# Designing a minibinder for ribosome-binding factor A

A lone tyrosine sits among the aliphatic side chains of a helix near the C-terminus of ribosome-binding factor A from *Calditerrivibrio nitroreducens*. A 94-residue minibinder lays two helices against this surface and the charged patches nearby. All structures and outcomes here are computed, and none comes from an experiment.

Target: MKKETFRDRRVGELLKEEISRIVQYEVKNPNIHGLIITDVVVTKDLSLARVYIRSFDGTDMEVLRQELDLAKNFIYSKLKKSIKIKKVPSLSFFVDNTLDYASKIEELLKQVKQQD

Starting binder: SLLERYKRTFRRIRKRKKKAERRLRRLIESGDNSPETIKRIKEISELLIEVNKFMNFLAFRIRRLEEREEEKEEDDDEDEEDEEEEERKRRRNQ

Here is the predicted structure of the unmutated complex.
Amino acid sequence: MKKETFRDRRVGELLKEEISRIVQYEVKNPNIHGLIITDVVVTKDLSLARVYIRSFDGTDMEVLRQELDLAKNFIYSKLKKSIKIKKVPSLSFFVDNTLDYASKIEELLKQVKQQD
Amino acid sequence: SLLERYKRTFRRIRKRKKKAERRLRRLIESGDNSPETIKRIKEISELLIEVNKFMNFLAFRIRRLEEREEEKEEDDDEDEEDEEEEERKRRRNQ
Repeated sequence: MKKETFRDRRVGELLKEEISRIVQYEVKNPNIHGLIITDVVVTKDLSLARVYIRSFDGTDMEVLRQELDLAKNFIYSKLKKSIKIKKVPSLSFFVDNTLDYASKIEELLKQVKQQD
Repeated sequence: SLLERYKRTFRRIRKRKKKAERRLRRLIESGDNSPETIKRIKEISELLIEVNKFMNFLAFRIRRLEEREEEKEEDDDEDEEDEEEEERKRRRNQ
């Protein structure tokens, strides 16, 4: 896992805020309004931004990711117009399964004890 | 908050990991070489590898959320001096 620099961290926070705004107020697709962006991780050279998402309304998170991917070029074009940085990173969208995976891990660990 | 949920989850997993490690140790120390016991040892070992990977990932996420809270406090108070303040923090951390 690459170490983040100060500049790429600031760009990540800027992108997180602005993508959230664009999705909420400028994307007309109602299927993606139920998402939260939990993190944006930008590569050191600012070429790629990994955008992690979660559902807050129970919508299938893979459906949300797919809908965001379909809207990617629209979101990117809005970012280029609104953000005053020289290079806007390319966007990739990922489901944030952290807490769901944590629950799976806890259940597997419980089963070790129960089988004994 | 998300940060507190991650911290609680990390602590719960750590406790359960310790229990699984004790179980693995007992199986190895039992000296039982039956196919069933060898399979169980392998299964628990593989699970613990995945648990360690996830705990490292979760610790990384916790650290990022903690750093974000620090940046919000700094931005609220001293916008014009942010670069100089961050430089001082970096020098101290070296």

Substitutions are always in the binder. Each design is compared with its parent, the best design so far.

## Design 1

Problem: T9M changes a residue grazing target L99, A102 and E106, and L47E one resting on target L108 and L109. What follows?

Solution: The pair is expected to hurt badly, and no reliable pose emerges. A charge against two leucines is a plausible cause, though T9M may contribute.

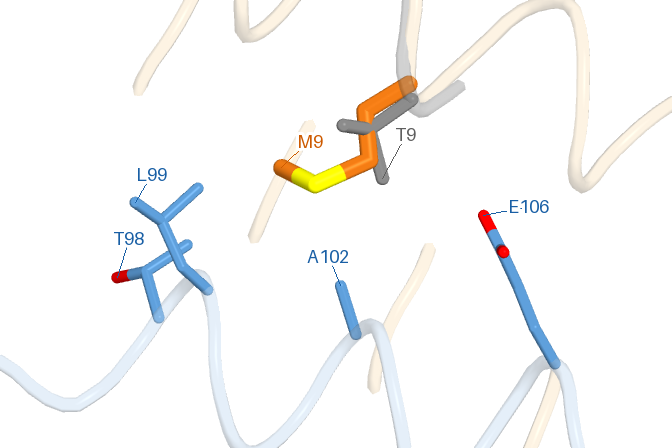
T9M near target L99, A102 and E106, with old side chains gray, new ones orange and target residues blue. The close-ups each come from a single predicted structure, whose polar contacts are dashed; the text follows the consensus of the predictions, so the two can differ.

## Design 2

Problem: Binder Y6 lies on target T98 and L99, R12 pairs with target E106, and F57 touches target T98. How do Y6R, R12Y and F57L fare?

Solution: This design ranks far worse and has no dependable pose. Losing aromatic packing and a salt bridge together may be too costly.

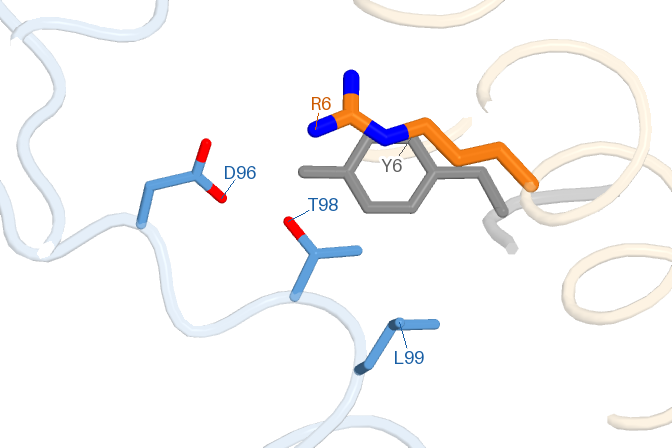
Y6R near target D96, T98 and L99.

## Design 3

Problem: K17F, R40Y and L58K replace residues that only brush target L109, D116 and T98, respectively. Do they matter?

Solution: By the model, binding is far less likely, with no trustworthy pose. Such faint contacts do not explain this; the binder's own fold may suffer.

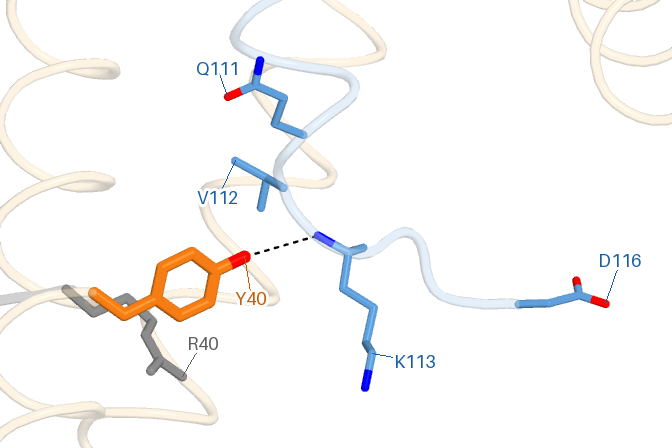
R40Y near target V112, K113 and D116.

## Design 4

Problem: I13P alters a residue nestled against target A102, I105 and E106, while E86D lies outside the interface. What happens?

Solution: A weaker binder is expected. P13 merely grazes target E106 and L109, and binder R23 and F57 lose contacts. Proline probably removes packing and distorts the first helix.

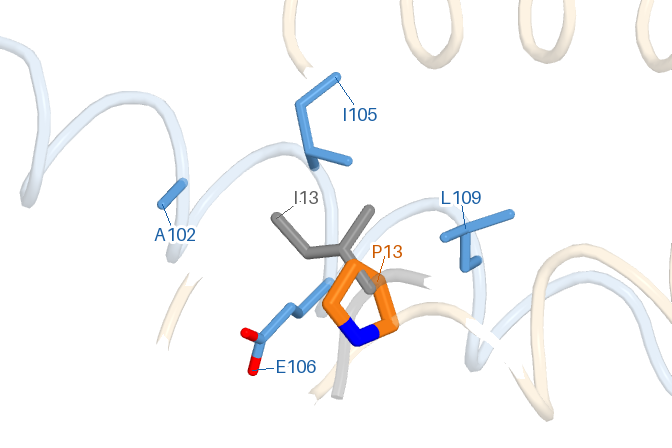
I13P near target A102, I105, E106 and L109.

## Design 5

Problem: Binder R23 and I44 touch target V112, R23 also pairs with target D116, and F57 meets target T98. What do R23L, I44P and F57N do?

Solution: The ranking hardly moves, so the parent stays. L23 and P44 still reach target V112, while N57 makes no lasting contact. The salt bridge and aromatic ring appear dispensable.

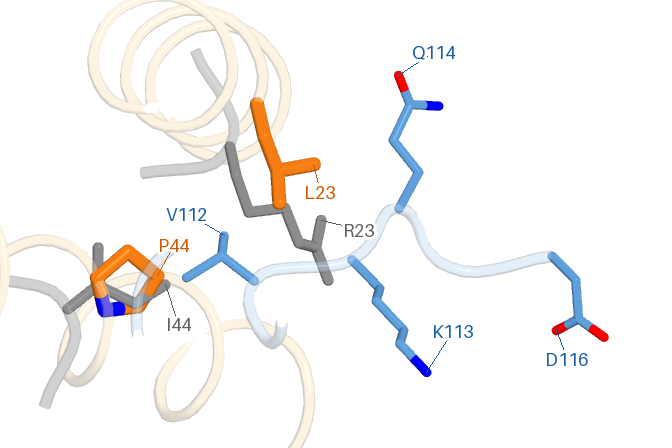
R23L and I44P near target V112 and D116.

## Design 6

Problem: Binder R12 pairs with target E106, and R16 lies across target E106, L109 and K110. What comes of R12K and R16Y?

Solution: Expected affinity is about unchanged, and neither is kept. K12 touches target E106 without a salt bridge, Y16 covers target L109 and K110, and binder A20 reaches target V112. Packing may matter more than charge here.

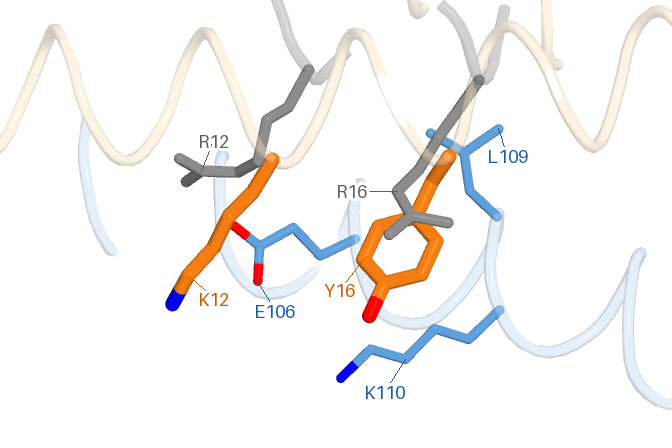
R12K and R16Y near target E106, L109 and K110.

## Design 7

Problem: Binder L2 skims target R54 and L99, F60 has no stable contact, and E67 pairs with target R9. How do L2M, F60M and E67H compare?

Solution: They rank level with the parent, which stays. M2 meets target T38 and H67 rests on target R9. New hydrogen bonds from binder Y6 and R68 may offset the salt bridges lost at 23 and 67.

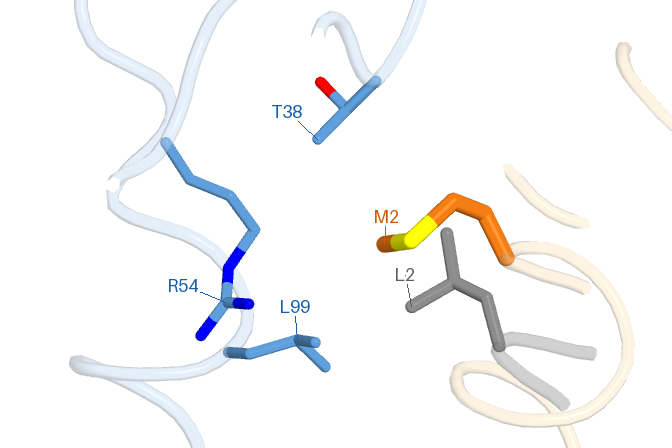
L2M near target T38, R54 and L99.

## Design 8

Problem: V51L changes a residue against target I105 and L109, and E71N one paired with target R9. What is the effect?

Solution: Together they are expected to reduce affinity sharply, leaving no credible pose. Leucine may crowd a snug spot, but its effect cannot be separated from that of E71N.

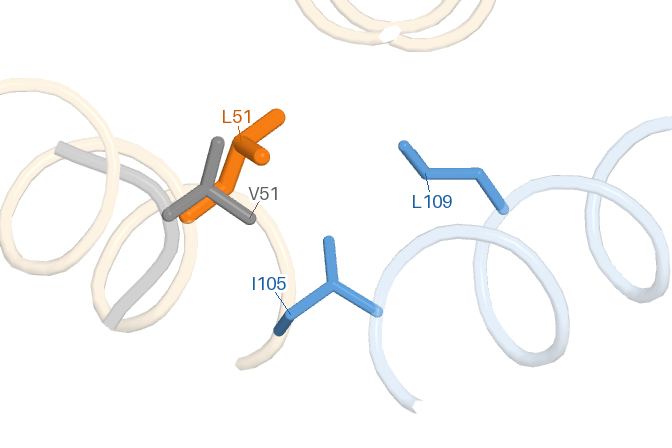
V51L near target I105 and L109.

## Design 9

Problem: Binder V51 contacts target I105 and L109, F57 target T98, and E67 target R9. Where do V51T, F57H and E67I lead?

Solution: The trio is expected to help, giving a new parent. T51 keeps target I105, H57 just brushes target T98, and I67 lies along target R9. Binder A20 and E71 gain target V112 and F6, respectively. Threonine preserves valine's shape, and isoleucine may suit arginine's nonpolar stem, but no substitution is isolated.

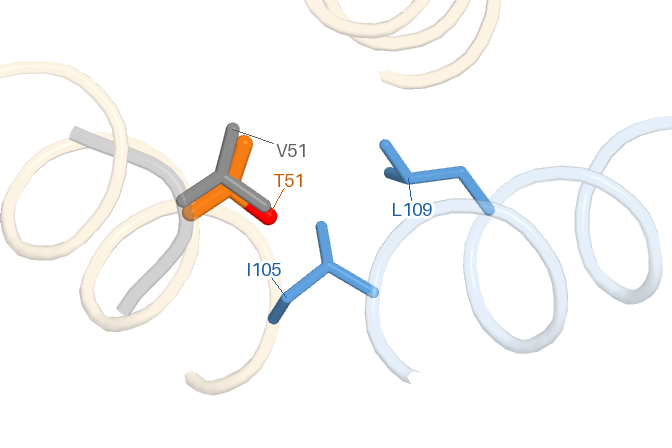
V51T near target I105 and L109.

## Design 10

Problem: Binder Y6 covers target T98 and L99, R16 meets target L109 and K110, and K17 grazes target L109. What about Y6A, R16L and K17Q?

Solution: The design ranks worse. A6 loses contact, while L16 touches target E106, L109 and K110, and Q17 still grazes L109. Binder I13, R68 and E71 also shed contacts. The missing tyrosine ring is the likeliest cause.

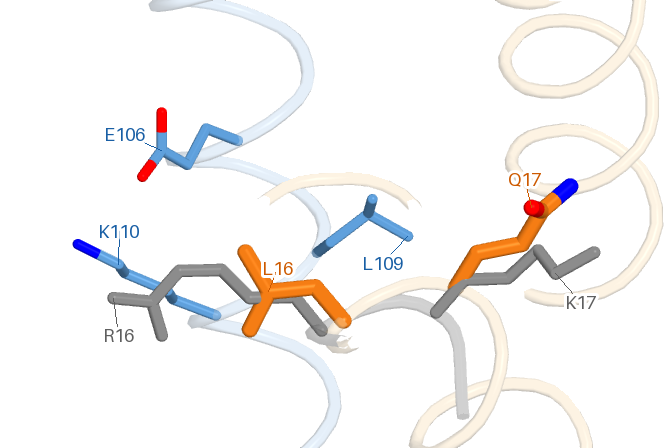
R16L and K17Q near target E106, L109 and K110.

## Design 11

Problem: Binder R23 touches target V112 and pairs with D116, while R64 pairs with target E4 and D39. How do R23V and R64N perform?

Solution: They are expected to hurt. V23 reaches target V112, K113 and Q114, but N64 has no regular partner, and binder R61 loses target D39. Since design 5 tolerates losing R23, suspicion falls on R64N.

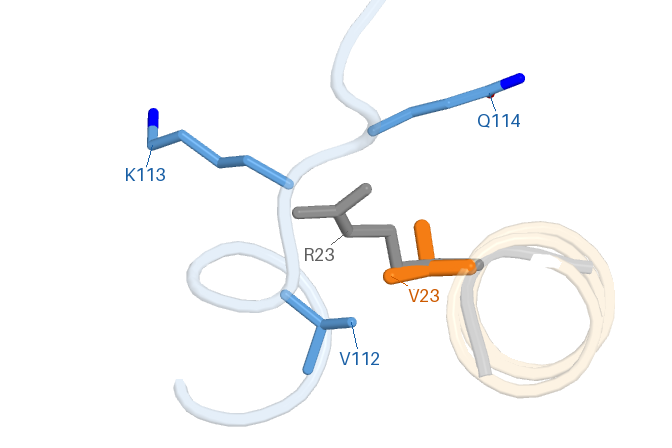
R23V near target V112, K113 and Q114, with the old binder superimposed on the new pose.

## Design 12

Problem: Binder R61 pairs with target D39 and D96 and hydrogen-bonds to T98. Binder R68 pairs with target E13 and D39, near K16. What do R61K and R68A bring?

Solution: A stronger binder is expected, and it becomes the parent. K61 rests on target T98 and A68 on target E13, with their salt bridges gone. Relief of crowding or of repulsion from target K16 might outweigh that loss.

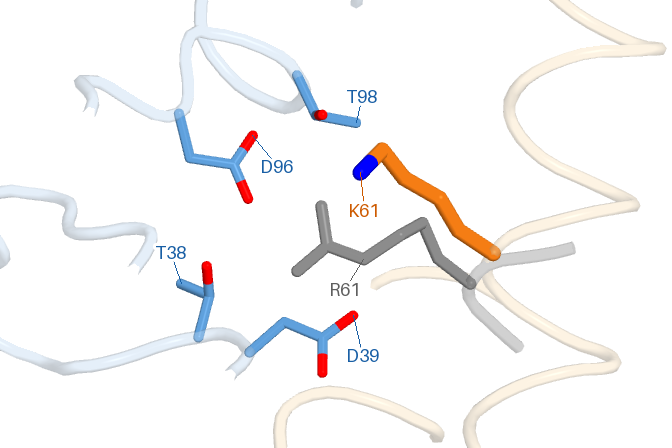
R61K near target D39, D96 and T98.

## Design 13

Problem: L47V alters a residue on target L108 and L109, and L58A one barely reaching target T98. What results?

Solution: The model finds binding less likely. V47 keeps both leucines and adds target V112, while A58 loses contact. Binder Y6 and R40 gain contacts, but R16, A20 and E50 lose some. Smaller side chains may shift how the helices sit.

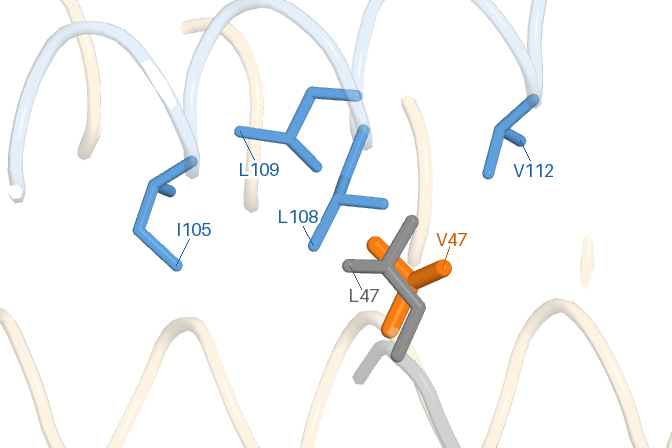
L47V near target L108, L109 and V112.

## Design 14

Problem: Binder I13 fits against target A102, I105 and E106, K61 against target T98, and A68 against target E13. How do I13F, K61H and A68V rank?

Solution: They rank far worse, without a convincing pose. Phenylalanine may overfill the space at 13, although the other substitutions could share the blame.

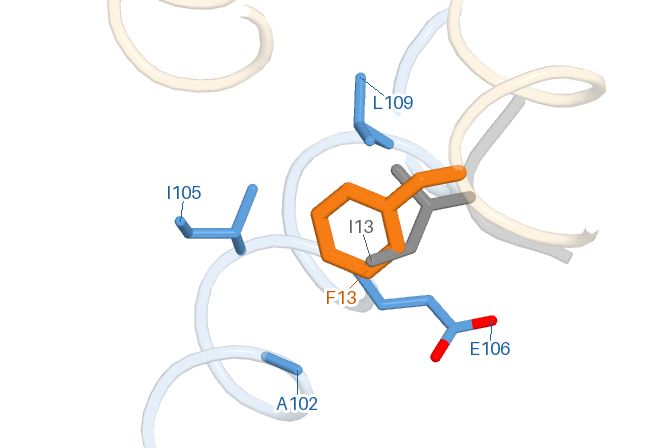
I13F near target A102, I105, E106 and L109.

## Design 15

Problem: Binder R16 lies on target E106 and L109, A68 touches target E13, and D75 pairs with target R10. What changes with R16M, A68N and D75F?

Solution: Predicted binding is much the same, so the parent remains. M16 adds target K110, N68 hydrogen-bonds to target E13, and F75 leans on target R10. These positions seem accommodating.

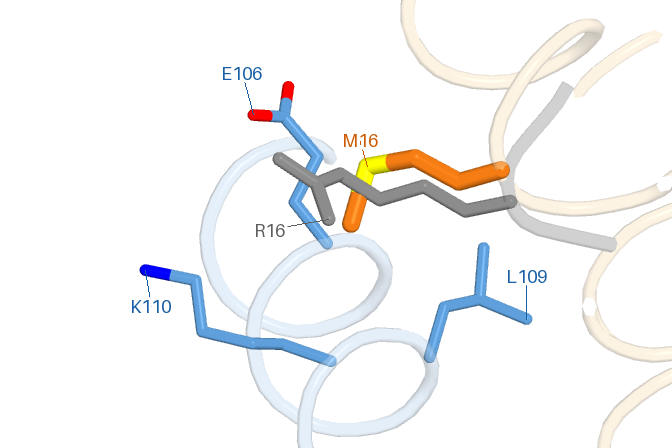
R16M near target E106, L109 and K110.

## Design 16

Problem: Binder R5 touches target L99 near the like-charged R54, and E71 touches target F6 and pairs with R9. What do R5E and E71I yield?

Solution: They are expected to enhance affinity, and both are kept. E5 retains target L99, I71 spans target R9 and R10, and binder E74 gains a salt bridge to R10. Less repulsion and more nonpolar packing may both contribute.

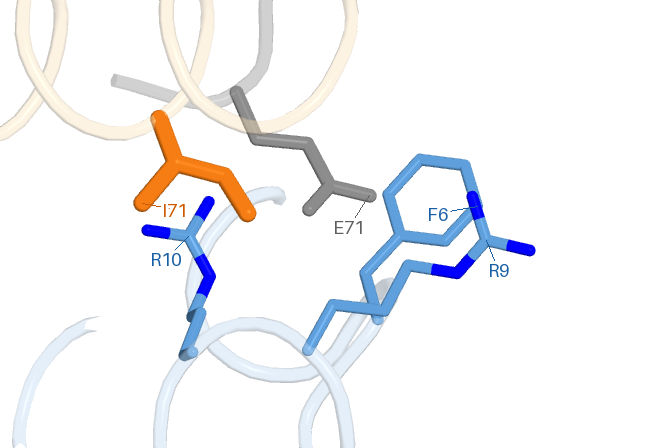
E71I near target F6, R9 and R10.

## What the target wants

Design 16 is the best overall and ranks far better than the start, with a confidently predicted interface. It carries R5E, V51T, F57H, R61K, E67I, R68A and E71I.

Final binder: SLLEEYKRTFRRIRKRKKKAERRLRRLIESGDNSPETIKRIKEISELLIETNKFMNHLAFKIRRLEIAEEIKEEDDDEDEEDEEEEERKRRRNQ

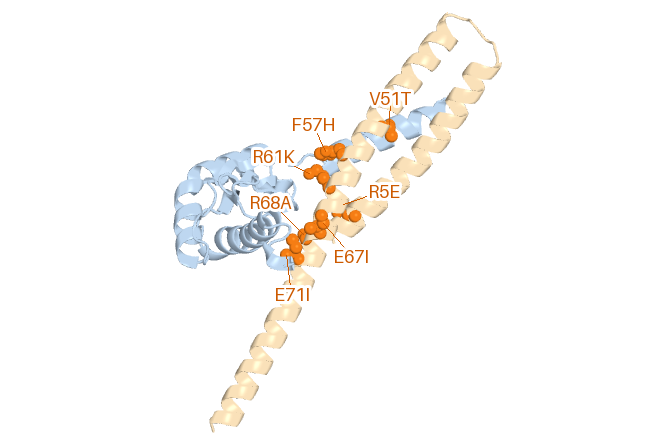
The final complex, with the target pale blue, the binder pale orange and side chains that differ from the start as orange spheres.

Because substitutions come in groups, preferences at single positions are inferences. Along the target helix from T98 to V112, the predictions favor close packing: aromatic rings at binder 6 and 54 (the latter never varied), isoleucine at 13, leucine at 47 and a compact, branched residue at 51. Binder 16 accepts several large side chains.

Elsewhere they favor arginine at binder 64 for target D39, lysine at 61, a small residue at 68, and glutamate over arginine at 5, near target R54. Isoleucines at binder 67 and 71 suit target R9 and R10, with acidic residues close by.

The predictions argue against proline at binder 13, extra bulk at 13 or 51, charge at 47, and removing the ring at 6. Several salt bridges can be given up without a predicted cost, so a design should not be judged by those alone.